# Antibody mutations at the surface of a BTB/POZ domain protein

The target was a BTB/POZ domain-containing protein from Rhynchospora pubera, possibly represented by a single domain. The site comprised charged helical surfaces and neighbouring loops, and the binder was an antibody Fv.

Target sequence: MSSNILYQDLLVAANRYQLEGLKTLCEERLRRTISVDTVVSLLIVAGQHNWDYLKEECFEFIADRNNFEVAFRSEFDHLIRSYPSLMGELRQKVLSAN

Starting Fv: VH: EVQLVESGGGLVQPKGSLKLSCAASGFKFSLFRMNWVRQAPGKGLEWVARIRFLNDEDVTYYADSVKDRFTISRDDSQSMLYLQMNNLKTEDTAMYYCVRGRFNYWGQGTSVTVSS VL: DIQMTQSPASLSASVGETVTITCRASGNIDNGLAWFQQKQGKSPQLLVYNANNLKDGVPSRFSGSGSGTQYSLKINSLQPEDFGSYYCQHESYSSVTFGGGTKLEIK

Computed backbone of the complex, before any changes:
Amino acid sequence: MSSNILYQDLLVAANRYQLEGLKTLCEERLRRTISVDTVVSLLIVAGQHNWDYLKEECFEFIADRNNFEVAFRSEFDHLIRSYPSLMGELRQKVLSAN
Amino acid sequence: EVQLVESGGGLVQPKGSLKLSCAASGFKFSLFRMNWVRQAPGKGLEWVARIRFLNDEDVTYYADSVKDRFTISRDDSQSMLYLQMNNLKTEDTAMYYCVRGRFNYWGQGTSVTVSS
Amino acid sequence: DIQMTQSPASLSASVGETVTITCRASGNIDNGLAWFQQKQGKSPQLLVYNANNLKDGVPSRFSGSGSGTQYSLKINSLQPEDFGSYYCQHESYSSVTFGGGTKLEIK
């Protein structure tokens, strides 16, 4: 968890200073930390900073049927209340038929 | 339930062409990266190609061994994955597997034999 | 690109034994490693992802461990259904590399 937070901070800095190589490295490391415990928080951060690769990986993870349990976590409540646009995107891409 | 069904394999001569298909069902196909992985008889696994949809366009990646000869593509409206294989060589002889993004779902494979 | 060196290439063991298969990466992969099982005539099946996370439905006698460049798959108390081939794997956004495989045979 501490290295996940380190890579998030580093990715924010890399994005701010337009260091594309470092940005790619950080996204690669963060994608390896996606789990039922982290995916919603990672999705929120990725959505806030337009980290498209990481965001799509989070959607793919949530769409995996075995990971549906994340829908019952308190972080989904936070997503619904505080990030309605991102929640709308999640519903459209992941939870809708077709 | 997730299903991936490959087809289109067969016997082909060197320098020939073949197009493999994978019919997907049981999930929202357009959301997932897709891969082809192959296995030569009695040999190990070798990744061939990947396709993902990002920012309204397909992004593709290839193993060096097949680059410029193979083309991965998808039709999201029909939930189909394809592999166009051109200029085939005997070393392309293998079982070809359709594999979903996180490698947790594999098809049963379709066999390709490149022989004179 | 990262190269994956898997050992041993083959291994003979009896039911009830414990075996370990190893995989070495040519550079640090920070737990970005998966293990697959392939039974004779079947498609590969994911066992372990991110070095030490067991896929749902995989028996607890399987475990993954390691860090940096050195990783292992351990199979405790081998069962008849565990014989087959095993592969490690690393992936990035642009490429995927498998180890050479380990054939696990009944002694």
């Amino acid at each position: 968890m501490s290295s996940n937070i380190l890579y998030q901070d580093l990715l924010v800095a890399a994005n701010r200073y337009q260091l594309e190589g470092l940005k790619t490295l950080c996204e690669e490391r963060l994608r390896r930390t996606i789990s039922v415990d982290t995916v919603v928080s990672l999705l929120i951060v990725a959505g806030q900073h337009n980290w498209d690769y990481l965001k799509e990986e989070c959607f793919e993870f949530i769409a995996d049927r075995n990971n549906f349990e994340v829908a019952f976590r308190s972080e989904f409540d936070h997503l619904i209340r505080s990030y309605p646009s991102l929640m709308g995107e999640l519903r459209q891409k992941v939870l809708s038929a077709n | 339930e997730v299903q991936l069904v490959e087809s289109g394999g067969g016997l082909v001569q060197p320098k020939g062409s073949l197009k493999l298909s994978c019919a997907a069902s049981g999930f929202k196909f357009s959301l997932f990266r897709m891969n082809w992985v192959r296995q030569a008889p009695g040999k190990g696994l070798e990744w061939v190609a990947r396709i993902r949809f990002l920012n309204d366009e397909d992004v593709t990646y290839y193993a060096d061994s097949v680059k410029d000869r193979f083309t991965i593509s998808r039709d999201d409206s029909q939930s189909m994955l394809y592999l166009q294989m051109n200029n085939l060589k005997t070393e392309d002889t293998a079982m070809y597997y359709c594999v979903r993004g996180r490698f947790n779902y594999w098809g049963q494979g379709t066999s390709v034999t490149v022989s004179s | 690109d990262i190269q994956m060196t898997q050992s041993p290439a083959s291994l003979s063991a009896s039911v009830g034994e414990t075996v370990t298969i190893t995989c070495r990466a040519s550079g640090n992969i920070d737990n970005g490693l998966a293990w697959f099982q392939q039974k004779q005539g079947k498609s590969p099946q994911l066992l372990v992802y991110n070095a030490n996370n067991l896929k749902d439905g995989v028996p607890s006698r399987f475990s993954g461990s390691g860090s940096g460049t050195q990783y292992s798959l351990k199979i405790n108390s081998l069962q008849p259904e565990d014989f087959g081939s095993y592969y490690c794997q690393h992936e990035s956004y642009s490429s995927v590399t498998f180890g050479g495989g380990t054939k696990l045979e009944i002694k």

All structures and outcomes were computed, and no affinity was measured. Numbering is sequential along each chain. HC and LC mark the antibody's heavy and light chains, and unmarked residues belong to the target. Each candidate was made from, and compared with, the current lead, initially the starting Fv.

## Candidate 1

Two mutations were combined: HC Leu31 to Phe in CDR-H1 and HC Asn55 to His in CDR-H2. The leucine had packed against Val94, and the asparagine had hydrogen-bonded to Asp52. Predicted affinity was lower. The phenylalanine lay against Lys93, the histidine only grazed Asp52, and HC Lys28 lost its backbone partners, Gln92 and Lys93. The bulkier ring may have displaced that lysine, although neither mutation was tested alone.

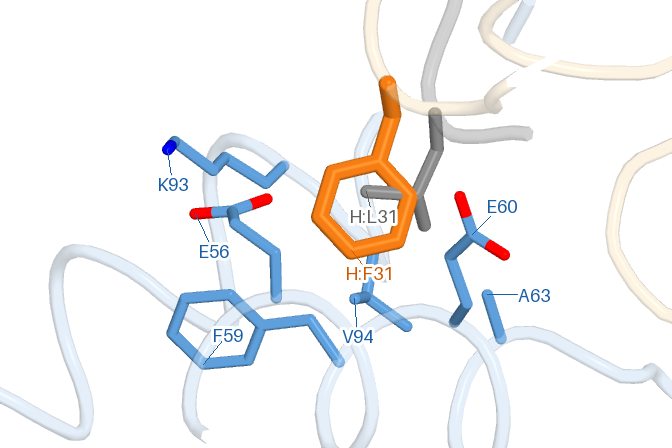
HC Leu31 to Phe near Lys93 and Val94, with the old side chain gray, the new one orange and target residues blue. Throughout, dashed lines are the polar contacts of just the one model drawn; a bond that most other predictions lack is treated as absent in the text.

## Candidate 2

HC Arg102 to Lys (CDR-H3) was paired with LC Asp30 to Ala (CDR-L1). The original residues had packed against Phe61 and formed a salt bridge with Arg29, respectively. The modelled interaction got weaker. The lysine made only marginal contacts, while the alanine still touched Arg29 but could not pair with its charge. Losing that bridge was a plausible cause, though not an isolated one.

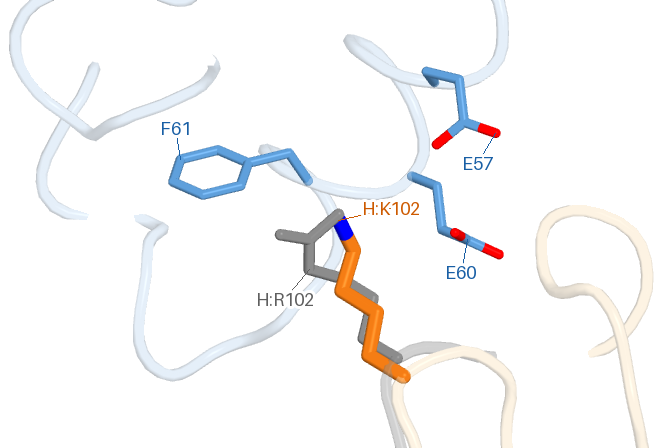
HC Arg102 to Lys, shown with Glu57, Glu60 and Phe61.

## Candidate 3

CDR-L3 received LC His90 to Glu and LC Tyr93 to Asp. The histidine had skimmed Arg32; the tyrosine had packed against Glu27, Glu28, Arg31 and Tyr53, with a backbone hydrogen bond to Glu28. Predicted binding was essentially unchanged. The glutamate bridged to Arg32, but the aspartate packed less extensively and approached the like-charged Glu57, so gains and losses may have cancelled.

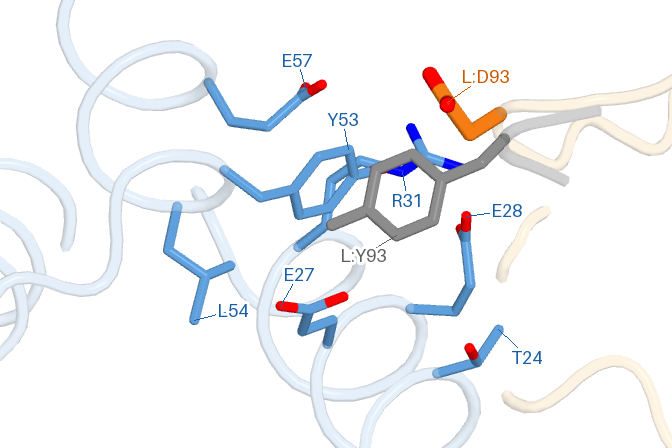
LC Tyr93 to Asp, shown with Glu27, Glu28, Arg31, Tyr53 and Glu57.

## Candidate 4

The mutation LC Tyr93 to Gln replaced the same broadly packed ring with a neutral amide. Predicted affinity stayed about level. Glutamine preserved the backbone bond to Glu28 and the contact with Tyr53, suggesting that the ring's other contacts were dispensable.

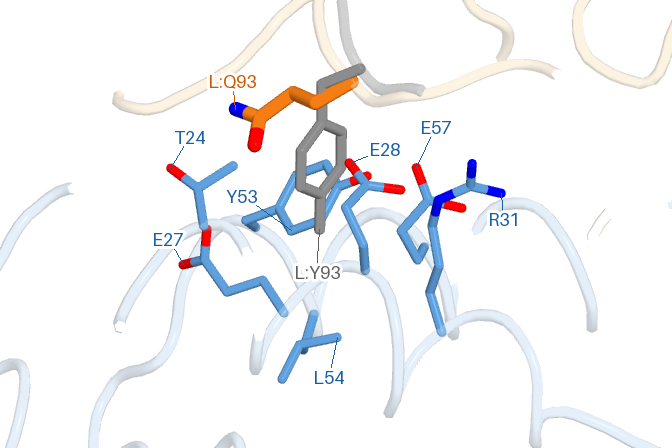
LC Tyr93 to Gln among Glu27, Glu28, Arg31 and Tyr53.

## Candidate 5

HC Arg102 to Asn shortened and neutralised the side chain resting on Phe61. The result was a comparable predicted binder. The asparagine hydrogen-bonded to Asp64, perhaps compensating for the lost packing.

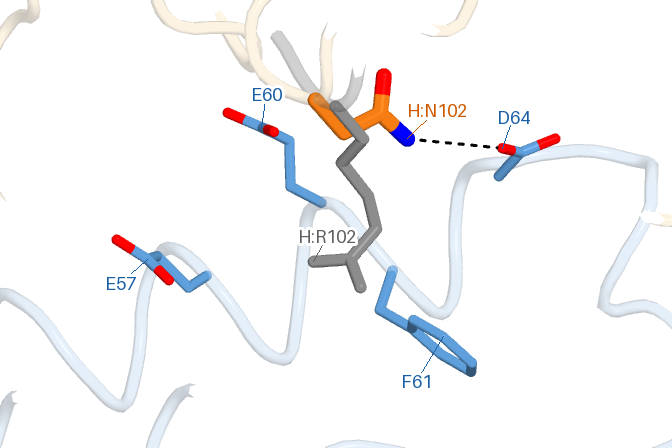
HC Arg102 to Asn, with Phe61 and Asp64 nearby.

## Candidate 6

HC Tyr105 to Phe removed a hydroxyl from a CDR-H3 residue at the fringe of Asp64 and Asn66. The modelled interaction hardly changed. Phenylalanine remained marginally in touch with Asp64, and the hydroxyl had apparently contributed little.

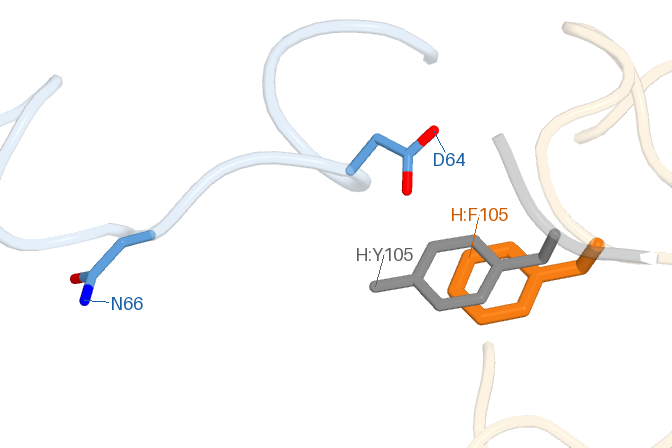
HC Tyr105 to Phe beside Asp64 and Asn66.

## Candidate 7

HC Arg33 to Lys (CDR-H1) was combined with LC Asn50 to Glu (CDR-L2). The arginine had bridged to Glu57 and Glu60 while lying near the like-charged Arg31, and the asparagine had hydrogen-bonded to the Arg32 backbone. The pair was predicted to improve binding and became the current lead. Lysine kept both salt bridges without the close approach to Arg31, and glutamate formed a bridge to Arg32. HC Arg102 also gained a bridge to Glu57, although it moved near Arg31. Better charge matching was a likely explanation, but this comparison could not apportion credit.

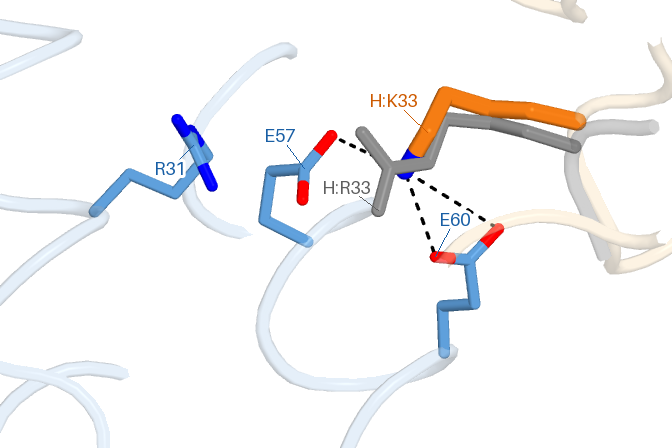
HC Arg33 to Lys, shown with Arg31, Glu57 and Glu60.

## Candidate 8

HC Arg100 to Tyr altered the CDR-H3 residue that formed a salt bridge with Asp64. This candidate was a poorer predicted binder. Tyrosine packed against Asp64 and hydrogen-bonded to it, but a neutral hydroxyl probably could not replace the charge pair. HC Lys28 also lost its bonds to the Gln92 and Lys93 backbone.

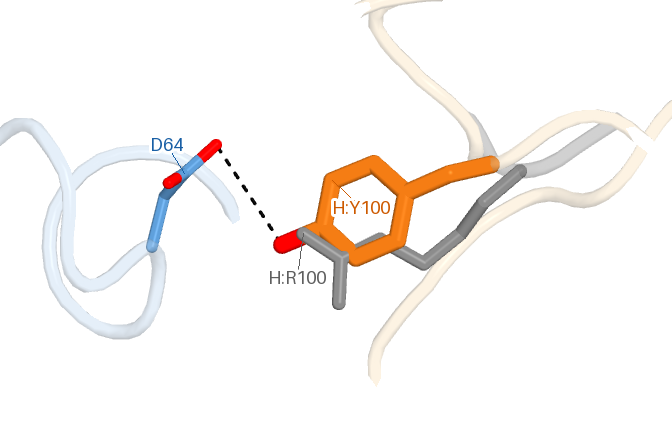
HC Arg100 to Tyr next to Asp64.

## Candidate 9

LC Tyr93 to Gln was tested in the current lead, where the tyrosine packed against Thr24 and Tyr53 and made its backbone bond to Glu28. Predicted affinity was higher, and the mutation was retained. Glutamine kept the Glu28 and Tyr53 contacts and added a hydrogen bond to Glu27, as an amide can without bringing negative charge to an acidic patch. That bond was absent in candidate 4, which may explain the different outcomes.

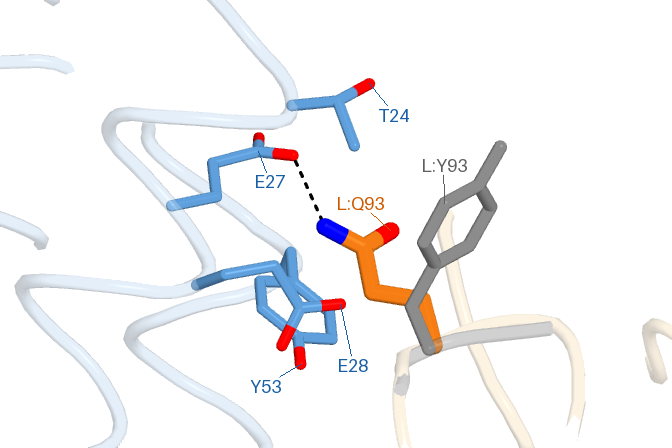
LC Tyr93 to Gln, shown with Thr24, Glu27, Glu28 and Tyr53.

## Candidate 10

HC Phe32 to Ser removed a CDR-H1 ring that lay across Glu60, Ala63 and Asp64. The mutation was predicted to impair binding. Serine scarcely reached Glu60, and HC Lys28 lost its hold on Gln92 and Lys93. The ring probably both covered the target surface and supported its own loop.

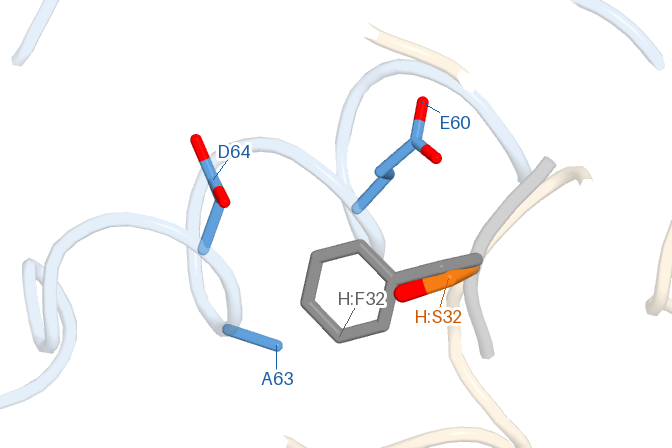
HC Phe32 to Ser opposite Glu60, Ala63 and Asp64.

## Candidate 11

HC Leu31 to Ala trimmed a side chain then packed against Lys93 and Val94. The modelled interaction got stronger, making this candidate the current lead. Alanine only brushed Glu60, Ala63 and Lys93, while HC Phe53 gained packing against Glu56. A smaller residue may have let the neighbouring loops settle, consistent with the lower predicted affinity of the phenylalanine-bearing candidate 1.

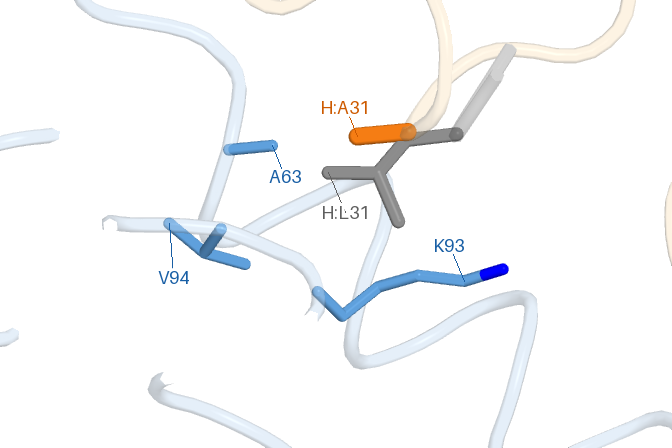
HC Leu31 to Ala near Ala63, Lys93 and Val94.

## Candidate 12

HC Lys33 to Arg restored the starting residue where lysine bridged to Glu57 and Glu60 and made a backbone bond to Glu60. Predicted affinity fell. Arginine retained all these interactions, and although HC Phe53 lost contact with Glu56, new bonds appeared elsewhere. The contacts offered no clear explanation, but this single mutation supported a preference for lysine.

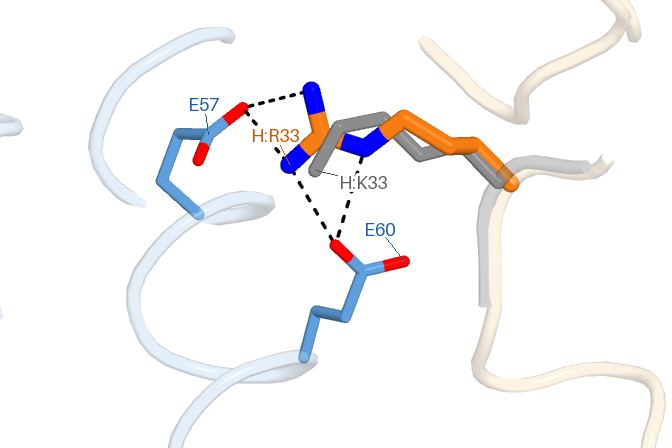
HC Lys33 to Arg beside Glu57 and Glu60.

## Candidate 13

HC Gly26 to Leu added a side chain at a CDR-H1 position that only grazed Arg65. No appreciable change in binding was predicted. A backbone hydrogen bond to Arg65 appeared, possibly offset by the loss of the bond from HC Lys28 to the Ser96 backbone.

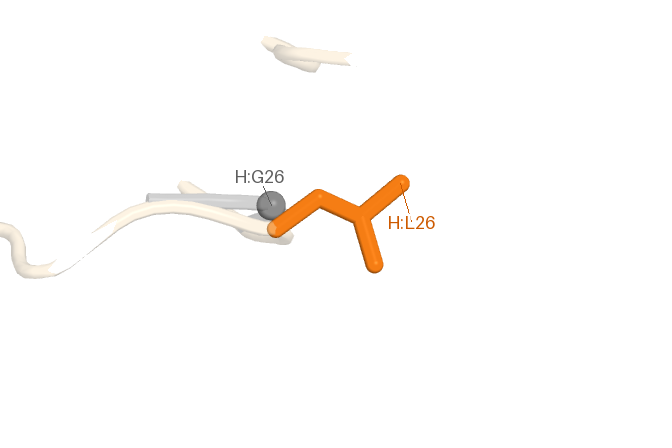
HC Gly26 to Leu, with no target residue close enough to be drawn.

## Candidate 14

LC Ile29 to Glu introduced a charge in CDR-L1, where isoleucine had slight contact with Arg32. Predicted affinity remained similar. The glutamate formed no salt bridge and merely skirted Arg29. LC Glu91 gained bonds to Arg31 and Arg32 while LC Gln93 lost its bond to Glu27, perhaps an even exchange.

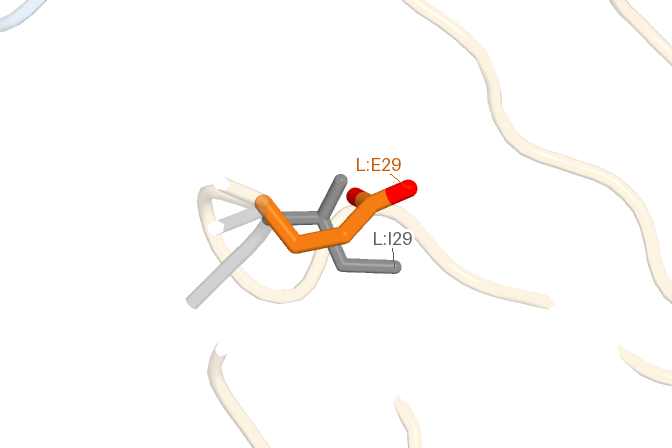
Close-up of LC Ile29 to Glu, with no target residue within drawing range.

## Candidate 15

HC Asp56 to Glu lengthened a CDR-H2 side chain that scarcely met Asp52. The candidate was an equivalent predicted binder. Contact remained marginal, as expected for a conservative change at the periphery.

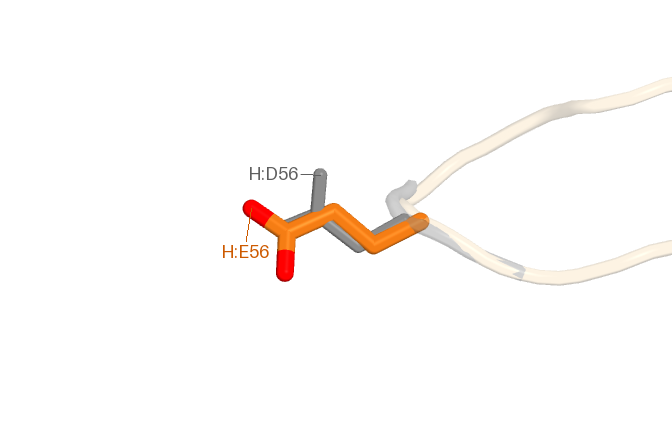
HC Asp56 to Glu, with no target residue near enough to show.

## Candidate 16

HC Lys28 to Leu replaced a CDR-H1 residue that hydrogen-bonded to both the backbone and side chain of Ser96. The modelled interaction weakened. Leucine packed against Val94, but its hydrocarbon side chain could not donate hydrogen bonds, which this end of the target apparently favored.

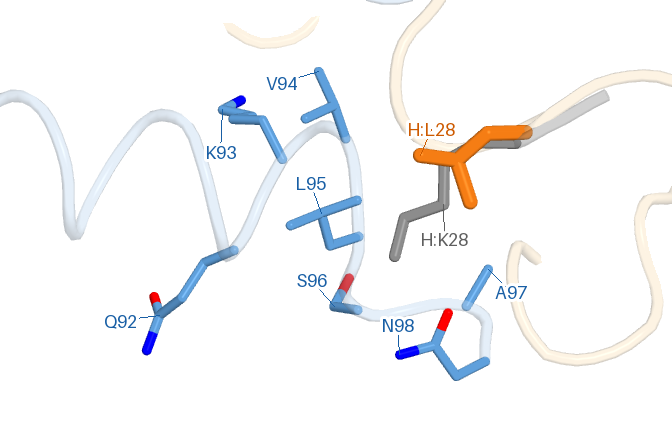
HC Lys28 to Leu alongside Lys93, Val94, Ser96 and Asn98.

## Candidate 17

HC Arg52 to Pro changed a CDR-H2 residue that packed against Tyr53 and bridged to Glu57. Predicted affinity was lower. Proline made only slight contact with Glu56, and HC Leu54 left Asp52 and Tyr53. Despite new contacts from HC Phe53, the lost charge and a constrained loop backbone probably dominated.

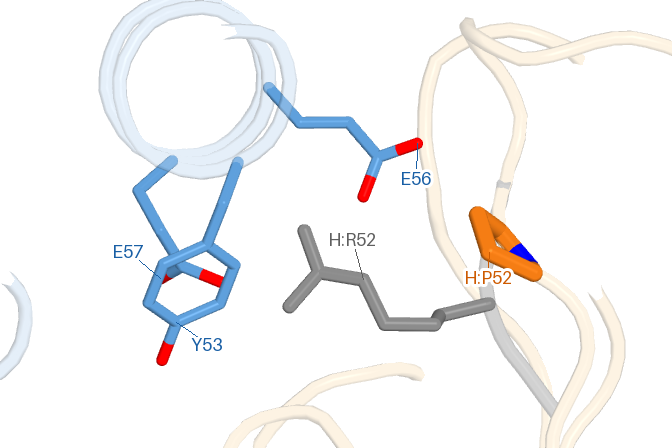
HC Arg52 to Pro, shown with Tyr53, Glu56 and Glu57.

## Candidate 18

HC Phe32 to Val was combined with HC Arg52 to Lys. The ring had covered Glu60, Ala63 and Asp64, and the arginine had engaged Tyr53 and Glu57. This was a far poorer predicted binder. Valine reached only Glu60, while lysine kept the Glu57 bridge but lost Tyr53. Reduced packing at both positions likely contributed, although their effects were not separated.

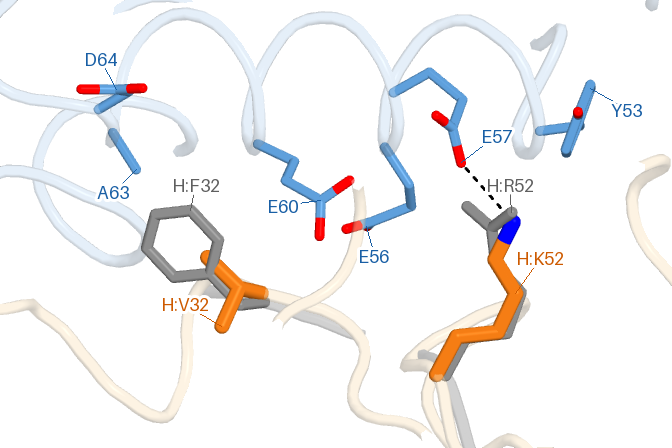
HC Phe32 to Val and HC Arg52 to Lys, shown with Tyr53, Glu57, Glu60, Ala63 and Asp64.

## Final design and target preferences

Candidate 11 was the best overall, carrying HC Leu31 to Ala, HC Arg33 to Lys, LC Asn50 to Glu and LC Tyr93 to Gln. Its predicted binding was far better than that of the starting Fv, and its interface was modelled with confidence.

Final Fv: VH: EVQLVESGGGLVQPKGSLKLSCAASGFKFSAFKMNWVRQAPGKGLEWVARIRFLNDEDVTYYADSVKDRFTISRDDSQSMLYLQMNNLKTEDTAMYYCVRGRFNYWGQGTSVTVSS VL: DIQMTQSPASLSASVGETVTITCRASGNIDNGLAWFQQKQGKSPQLLVYEANNLKDGVPSRFSGSGSGTQYSLKINSLQPEDFGSYYCQHESQSSVTFGGGTKLEIK

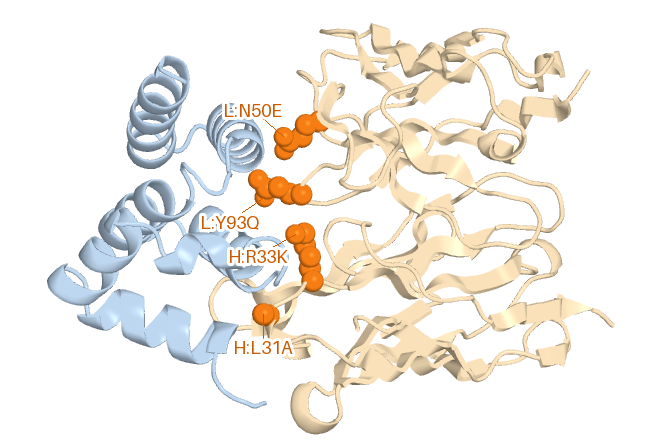
The final complex, with the target pale blue, the binder pale orange and side chains differing from the start as orange spheres.

The predictions favored positive residues facing the target's acidic stretch: HC Lys33 at Glu57 and Glu60, HC Arg52 at Glu57 and Tyr53, and HC Arg100 at Asp64. They also favored an aromatic ring at HC 32, a small side chain at HC 31 and a hydrogen-bond donor at HC 28. On the light chain, glutamine suited LC 93, beside Glu27 and Glu28, once candidate 7's mutations were present. Acidic residues at LC 30 and LC 50 complemented Arg29 and Arg32, although neither was tested alone.

The changes tried at HC 26, HC 56, HC 105 and LC 29 made little predicted difference. The predictions argued against shrinking HC Phe32, removing the charge of HC Arg52 or HC Arg100, and making HC 28 hydrophobic. Even lysine and arginine were not interchangeable at HC 33, so matching charge alone was insufficient.